# Designing a minibinder for a DinB-like protein

The target is a DinB-like domain-containing protein from Paenibacillaceae. Its binding site combines histidine-rich helical surface with neighboring loops and short strands. All structures and binding outcomes here come from computation, not from experiments.

Target sequence: MSSIVEFEKLLYEIPKVINRIEDHEFMNKVSANKWSKQEILGHLCDSAVNNHSRFVRIILTDEPVSIDGYKQNEWIRIHDYQNNYSKSDLLALWIQLNKQILNVLRNASELDFNKQCILSDKRRVTLRWLFDDYLSHMLHHIKQIES

Starting binder, 76 residues: MRKLTKADMKDIAYSLIYEADDDYDEIEREAIEEHGFTKAQAARFKDFLKENSKLDQESLRLSIDSLVERLGEDDQ

This is the structural model for those sequences.
């Protein structure tokens, strides 16, 4: 199954997974030091925003793009997904952000997928690798939400 | 006793990186007591975090394959 087909499947299936979880469980914040399920979904929105920008930048240029990380806990703190969003509004945001990414990647050529970026550890990887990493990270956090 | 696979170590490291605000000694203890790292593996993980203390959590996660290779080295 291609990564695009897998992404399409995930975009269809993940909202069902999240909607089956009761809101009180989803919003439950056990400790200040651990993300709630709501905050994990917010983190997936942050991942979408950052990676959308990276994918577009890689496609735009012929030279390898340097990828900087971001301070994920600070992004959660600044957005305050726990208190500023309902589950349903945050899920709607996640869906739209990922539909935007899907449109970008469906329009990308095979040449685009072979364009390179430079990770913080100086490895050169392709857009294809970065997209696969994006999906792997998403699946990791969906497993957390389901547990 | 079964050894942790590279995949197991990667999943564990993912989880522990999101606790980057915690004390490095606490992360080392948790790696051993809750996740089954050997003392050597936990020490190498702690050293990795210290070596990269200026990096954000995503940069650490993106470097995780390098960490997993180091955790699998036998230098006992």

Each mutant is made from, and compared with, the best design so far. Mutations are always in the binder.

## 1. D21Q, E58T and L62F

Binder loop residue D21 has no steady target contact. In helix 4, E58 forms a salt bridge with target R54 and lies against G69, Y70 and Q72, while L62's backbone hydrogen-bonds to target R123. For binding, is this mutant an upgrade or a downgrade?

Prediction: A downgrade, so it is set aside. No reliable pose emerges. Losing the charge that pairs with R54 may matter, but the mutations cannot be separated.

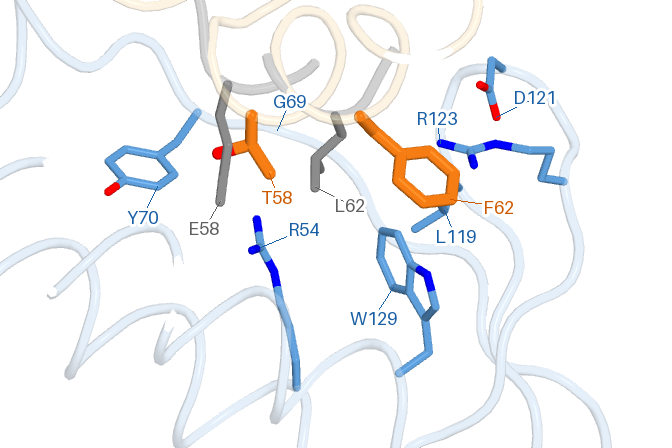
E58T and L62F, laid onto the earlier pose near target R54, Y70 and R123, with old side chains gray, new ones orange and target residues blue. Each close-up shows one of several predicted models, with close polar atoms joined by dashes; some don't hold up in repeat predictions, and the text doesn't count them.

## 2. Y14W

Y14, in binder helix 1, rests against target H140. What is Y14W likely to do to binding?

Prediction: Likely enhance it, and W14 is kept. Tryptophan reaches target S136 and H137 as well as H140, and binder S15 gains a hydrogen bond to H140. The larger ring probably covers this helical surface more fully.

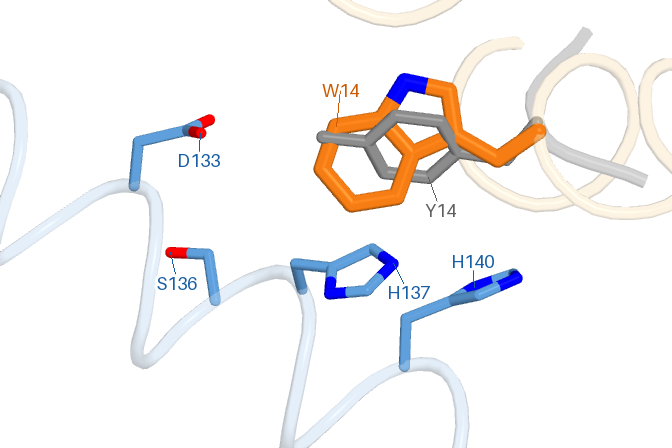
Y14W beside target S136, H137 and H140.

## 3. E58F, R61Y and L62V

In binder helix 4, E58 pairs with target R54, R61 pairs with D133 and leans on H137, and L62 contacts R123 and W129. Is binding worse or better with these mutations?

Prediction: Far worse, and the mutant is dropped. Its placement is uncertain. Aromatic rings cannot replace the salt bridges, a plausible cause, though L62V may contribute.

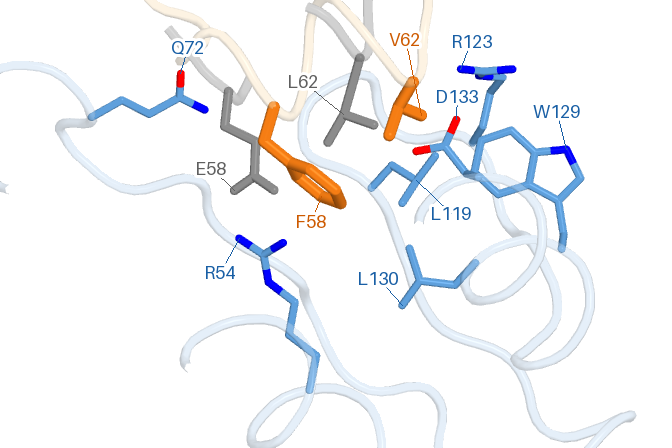
E58F and L62V near target R54, R123 and W129.

## 4. D11E, Y18W, D56I and R61H

Binder D11, in helix 1, pairs with target K143, and R61 with D133. Loop residue Y18 sits among target W35, H43, Q72 and H141 and hydrogen-bonds to H137. D56, in another loop, lies along target G69 to K71, bonding to Y70's backbone. Would this mutant bind more weakly or more strongly?

Prediction: Much more weakly, most likely, so it is discarded. No dependable pose is found. Lost polar contacts at 56 and 61, or crowding at 18, could each be responsible.

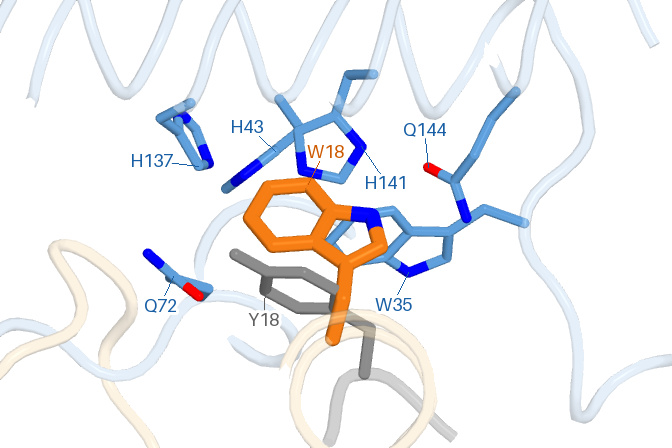
Y18W, laid onto the earlier pose among target W35, H43, Q72 and H141.

## 5. D11Q, E30D, Q57S and R61N

Binder D11, E30 (helix 2) and R61 form salt bridges with target K143, K34 and D133, respectively. Q57, in helix 4, hydrogen-bonds to the backbone of target Q72 and N73. Is it true that these mutations would impair recognition?

Prediction: True, severely, and none is kept. The binder has no convincing placement. Shorter side chains at 57 and 61 may fall short of their partners, but no single cause is isolated.

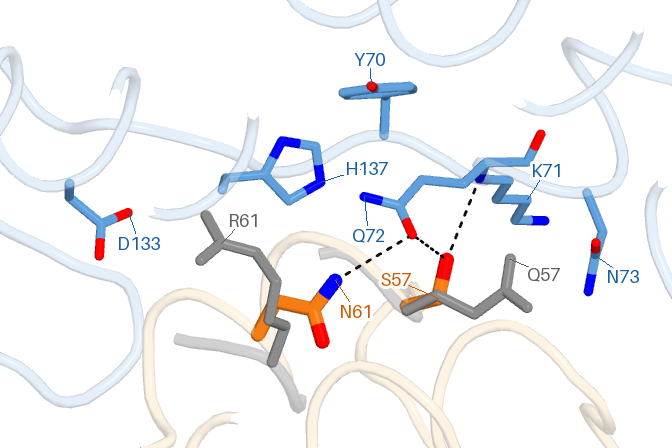
Q57S and R61N near target Q72, N73, D133 and H137.

## 6. Y18E and E19T

Binder Y18 occupies the pocket lined by target W35, H43, Q72, H137 and H141, and its loop neighbor E19 pairs with target K34. Does this pair of mutations damage the interface?

Prediction: No, it likely benefits binding, and both are kept. E18 touches W35 and hydrogen-bonds to target H140, H141 and Q144, with its backbone bonding to N73. T19 rests on K34, and binder S15 switches from H140 to Q144. A carboxylate plausibly suits these hydrogen-bond donors, although T19 may share the credit.

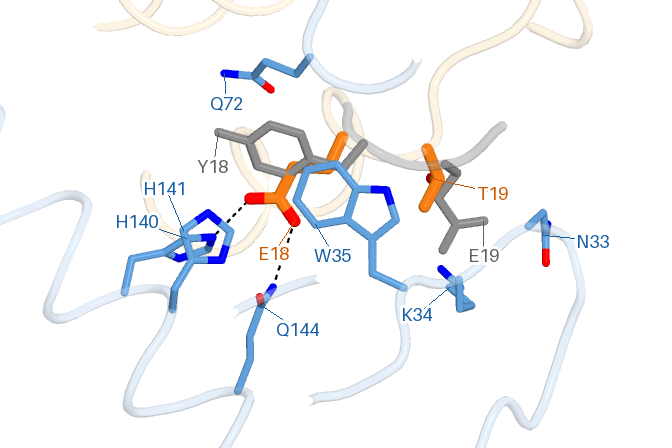
Y18E and E19T near target K34, W35, H140, H141 and Q144.

## 7. D56Y

Binder D56 follows the target loop from G69 to K71 and hydrogen-bonds to Y70's backbone. Is D56Y an upgrade or a downgrade for binding?

Prediction: A large downgrade, so D56 stays. This mutation alone leaves no trustworthy pose. A short polar side chain probably fits against the target backbone where a bulky ring cannot.

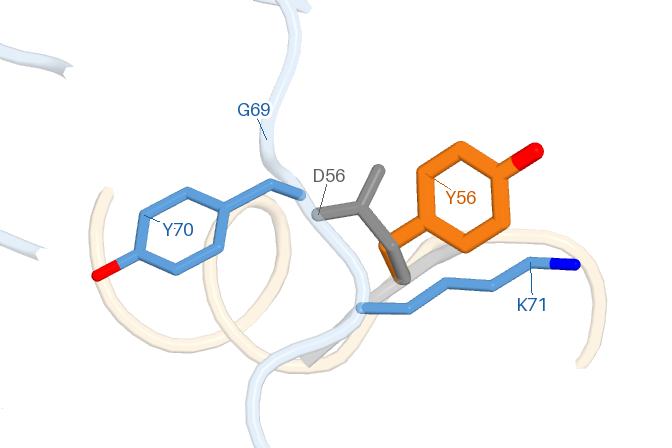
D56Y beside target G69, Y70 and K71.

## 8. L4F

L4, in a loop near the binder's N-terminus, makes no lasting target contact. What might L4F do to binding?

Prediction: Likely nothing, and it is not adopted. F4 also stays off the target. A hydrogen bond appears between binder S63 and target D121, without evident benefit.

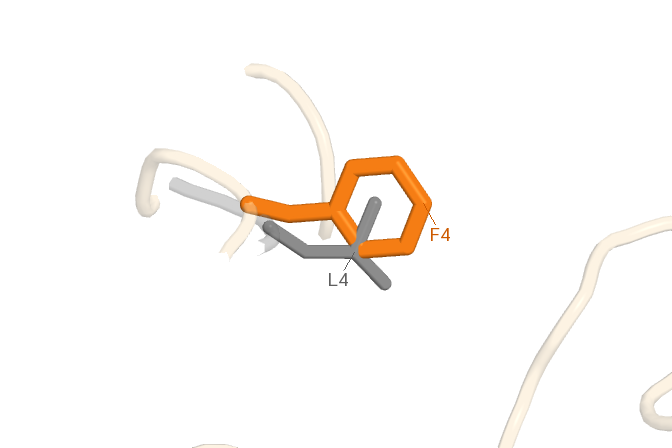
L4F, with no target residue close enough to draw.

## 9. D11H, A20P, Y24P and E58D

Binder D11 pairs with target K143, and E58 pairs with R54 while lying against G69, Y70 and Q72. Neither A20, in a loop, nor Y24, in helix 2, steadily touches the target. Is binding worse or better with this set?

Prediction: Better, and all four carry forward. H11 hydrogen-bonds to target H140, P20 nestles against target A32 through W35, and D58 retains the R54 salt bridge. P24 makes no steady contact. Binder E18 trades its bond to H140 for bonds to H43 and Q72. The added contacts may explain the gain, and proline may stiffen the loop, but individual contributions are unknown.

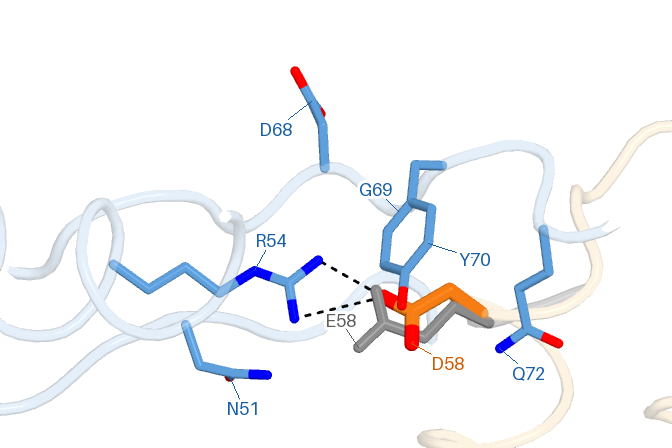
E58D near target R54, G69, Y70 and Q72.

## 10. L4F in the updated design

Binder L4 still has no steady target partner. Would L4F now make binding weaker or stronger?

Prediction: Probably neither, so L4 remains. Phenylalanine again finds no partner, suggesting that this position lies outside the interface.

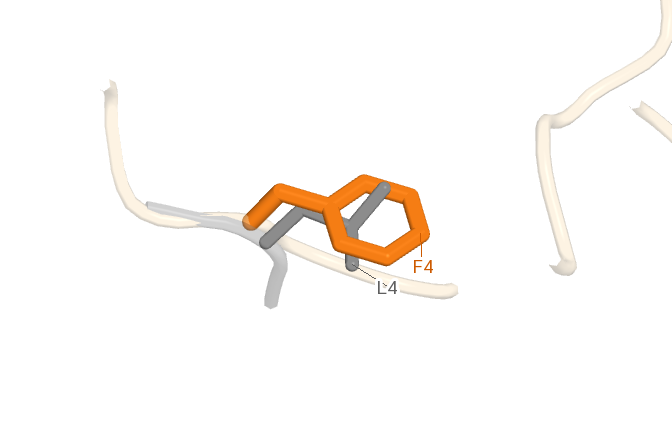
L4F, with no target residue within drawing range.

## 11. D21S, E30A and H35Y

Binder D21 now touches target N33, while E30 and H35, in helix 2, have no steady target contacts. Is it true that these mutations would impair recognition?

Prediction: Not true; recognition would improve, and all three are kept. S21 still touches N33, and A30 stays clear. Binder Y35 hydrogen-bonds to target K34, binder E34 forms a salt bridge with that lysine, and binder E26 meets N33. Together, the mutations seem to bring helix 2 into play against this target loop.

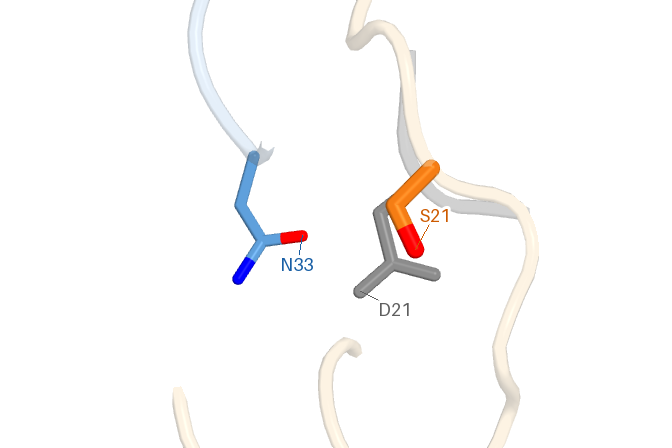
D21S beside target N33.

## 12. Q57Y

Binder Q57 lies against target Q72 and N73 and hydrogen-bonds to their backbone. Does Q57Y damage the interface?

Prediction: Yes, binding likely suffers greatly, so Q57 stays. Tyrosine touches Q72 but loses the backbone bonds, and binder E18 shifts away from target W35 and H43. Glutamine's amide appears to supply an anchor that the ring cannot.

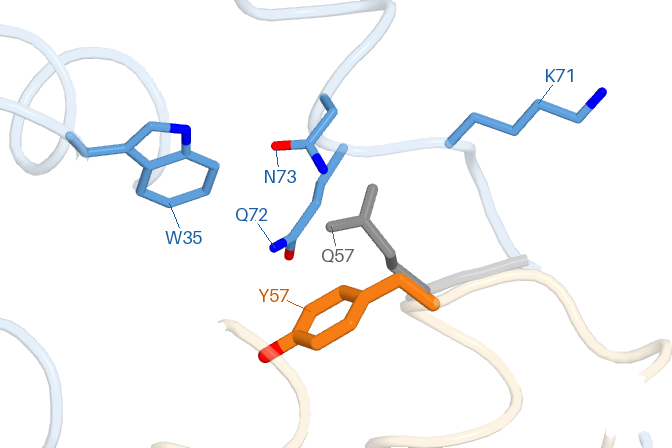
Q57Y near target W35, Q72 and N73.

## 13. R61M

Binder R61 forms a salt bridge with target D133 and rests on H137. For binding, is R61M an upgrade or a downgrade?

Prediction: A downgrade, and R61 is retained. Methionine only grazes target Q72 and H137, and the salt bridge disappears. A long side chain without the positive charge seems insufficient, consistent with the earlier losses involving tyrosine, histidine and asparagine here.

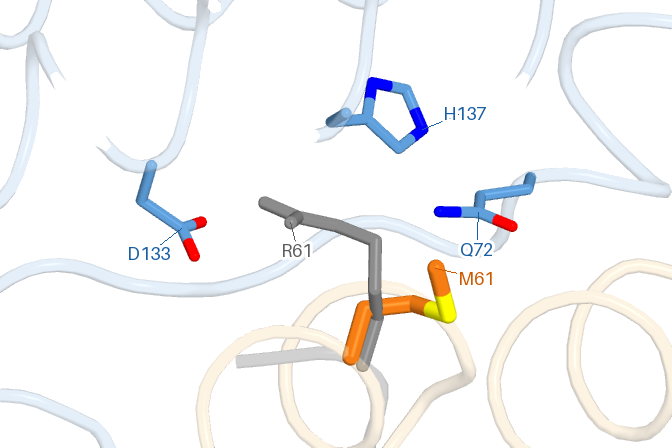
R61M near target Q72, D133 and H137.

## 14. S15L, E34I and L62V

Binder S15, in helix 1, hydrogen-bonds to target Q144. Binder E34 pairs with target K34, and L62's backbone bonds to target R123. What are these mutations likely to do to binding?

Prediction: Likely diminish it sharply, so they are dropped. L15 touches H140 and Q144 without the hydrogen bond, and I34 loses the lysine. V62 keeps its backbone bond and meets target L119. Binder E18 loses contacts with target W35, H43 and Q72. Disrupted polar contacts are a plausible cause, though no mutation is tested alone.

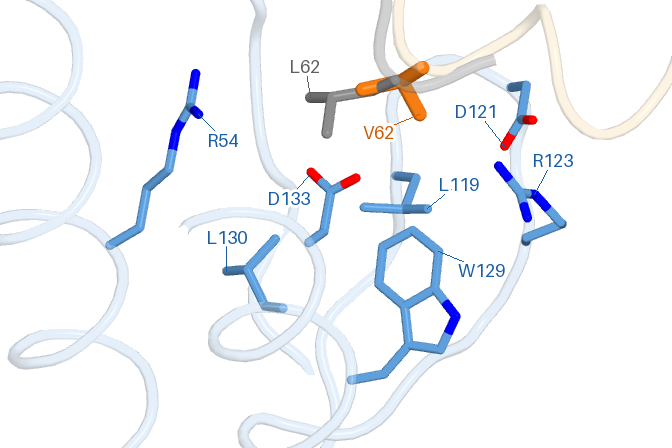
L62V near target L119, R123 and W129.

## 15. S66G and L71E

Binder S66 and L71, both in helix 4, lack steady target contacts. Is binding worse or better with this pair?

Prediction: Neither; it is about the same, and the pair is not kept. G66 brushes target D121 and R123, while E71 has no partner. Binder L62 gains packing against target L119 and W129 but loses its bond to R123. Such gains and losses may cancel.

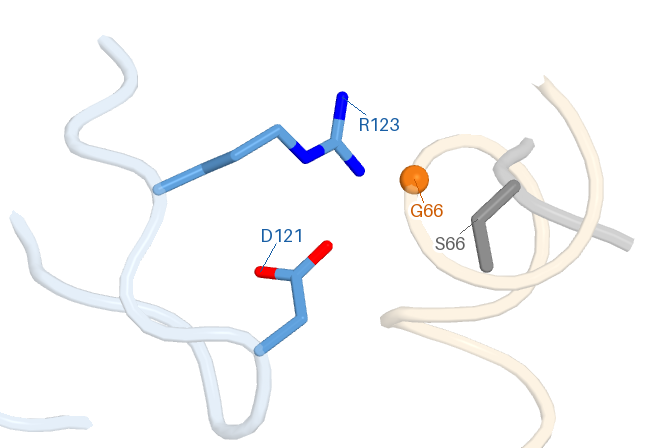
S66G near target D121 and R123.

## 16. D8E, L55M and G72Y

Binder D8, in helix 1, and G72, in helix 4, have no steady target contacts. Loop residue L55 only skims target S120. Would this mutant bind more weakly or more strongly?

Prediction: More strongly, most likely, and all three are kept. M55 still just skims S120, and E8 and Y72 find no steady partners. The contacts do not explain the gain.

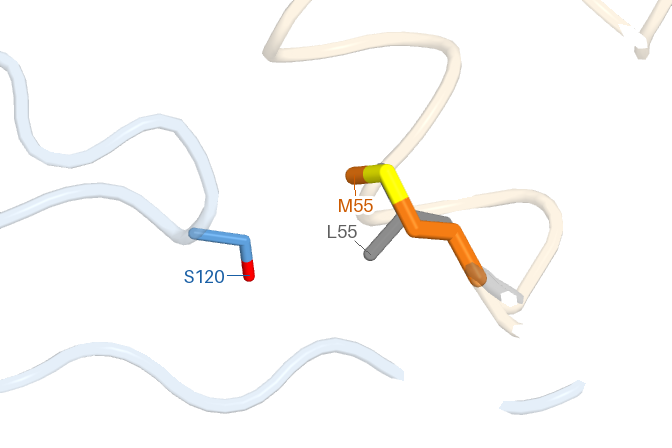
L55M beside target S120.

## 17. D22Q, F48W and S59A

Binder D22, in a loop, and F48, in helix 3, make no lasting target contacts. S59, in helix 4, hydrogen-bonds to target S120. Is it true that these mutations would impair recognition?

Prediction: Not true; recognition stays about steady, and the best design so far stands. Q22 grazes target N73, W48 stays clear, and A59 gives up the hydrogen bond. Binder M55 settles against target S120 and D121, perhaps compensating.

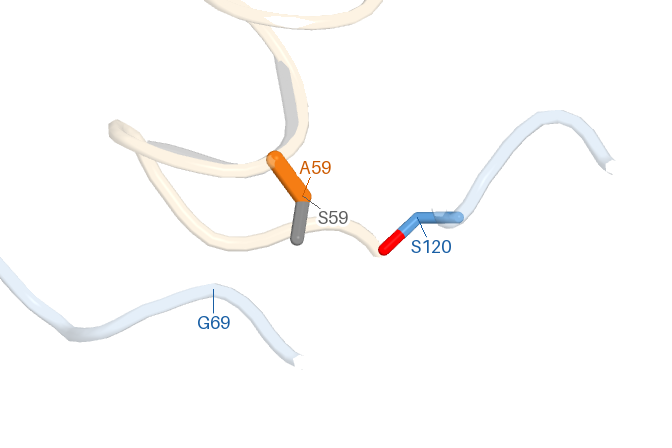
S59A near target G69 and S120.

## What this target wants

The best design overall is mutant 16, predicted to bind far better than the start, with a confidently modelled interface. It carries D8E, D11H, Y14W, Y18E, E19T, A20P, D21S, Y24P, E30A, H35Y, L55M, E58D and G72Y.

Final binder: MRKLTKAEMKHIAWSLIETPSDDPDEIERAAIEEYGFTKAQAARFKDFLKENSKMDQDSLRLSIDSLVERLYEDDQ

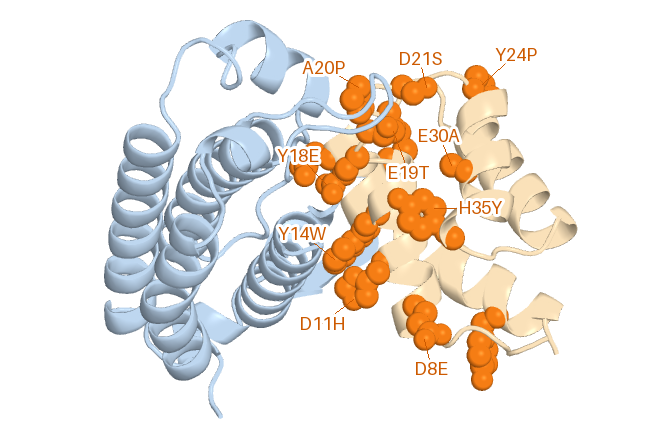
The final complex, with the target pale blue, the binder pale orange and side chains that differ from the start as orange spheres.

The predictions favor a broad aromatic ring at binder position 14, against target S136, H137 and H140. They also favor precise polar partners: a small acid at 56 and glutamine at 57 for the backbone of target Y70 to N73, and arginine at 61 for target D133. Single mutations support each of these choices.

Evidence from combined mutations favors an acid at binder 58 for target R54, glutamate at 18 among the target histidines, and histidine at 11 and serine at 15 for target H140 and Q144. Binder P20, E34 and Y35 suit the target loop around K34.

The changes to avoid, by these predictions, are bulky rings at binder 56 or 57, loss of the charge at 61 and probably 58, and wholesale replacement of polar contacts with hydrophobic ones.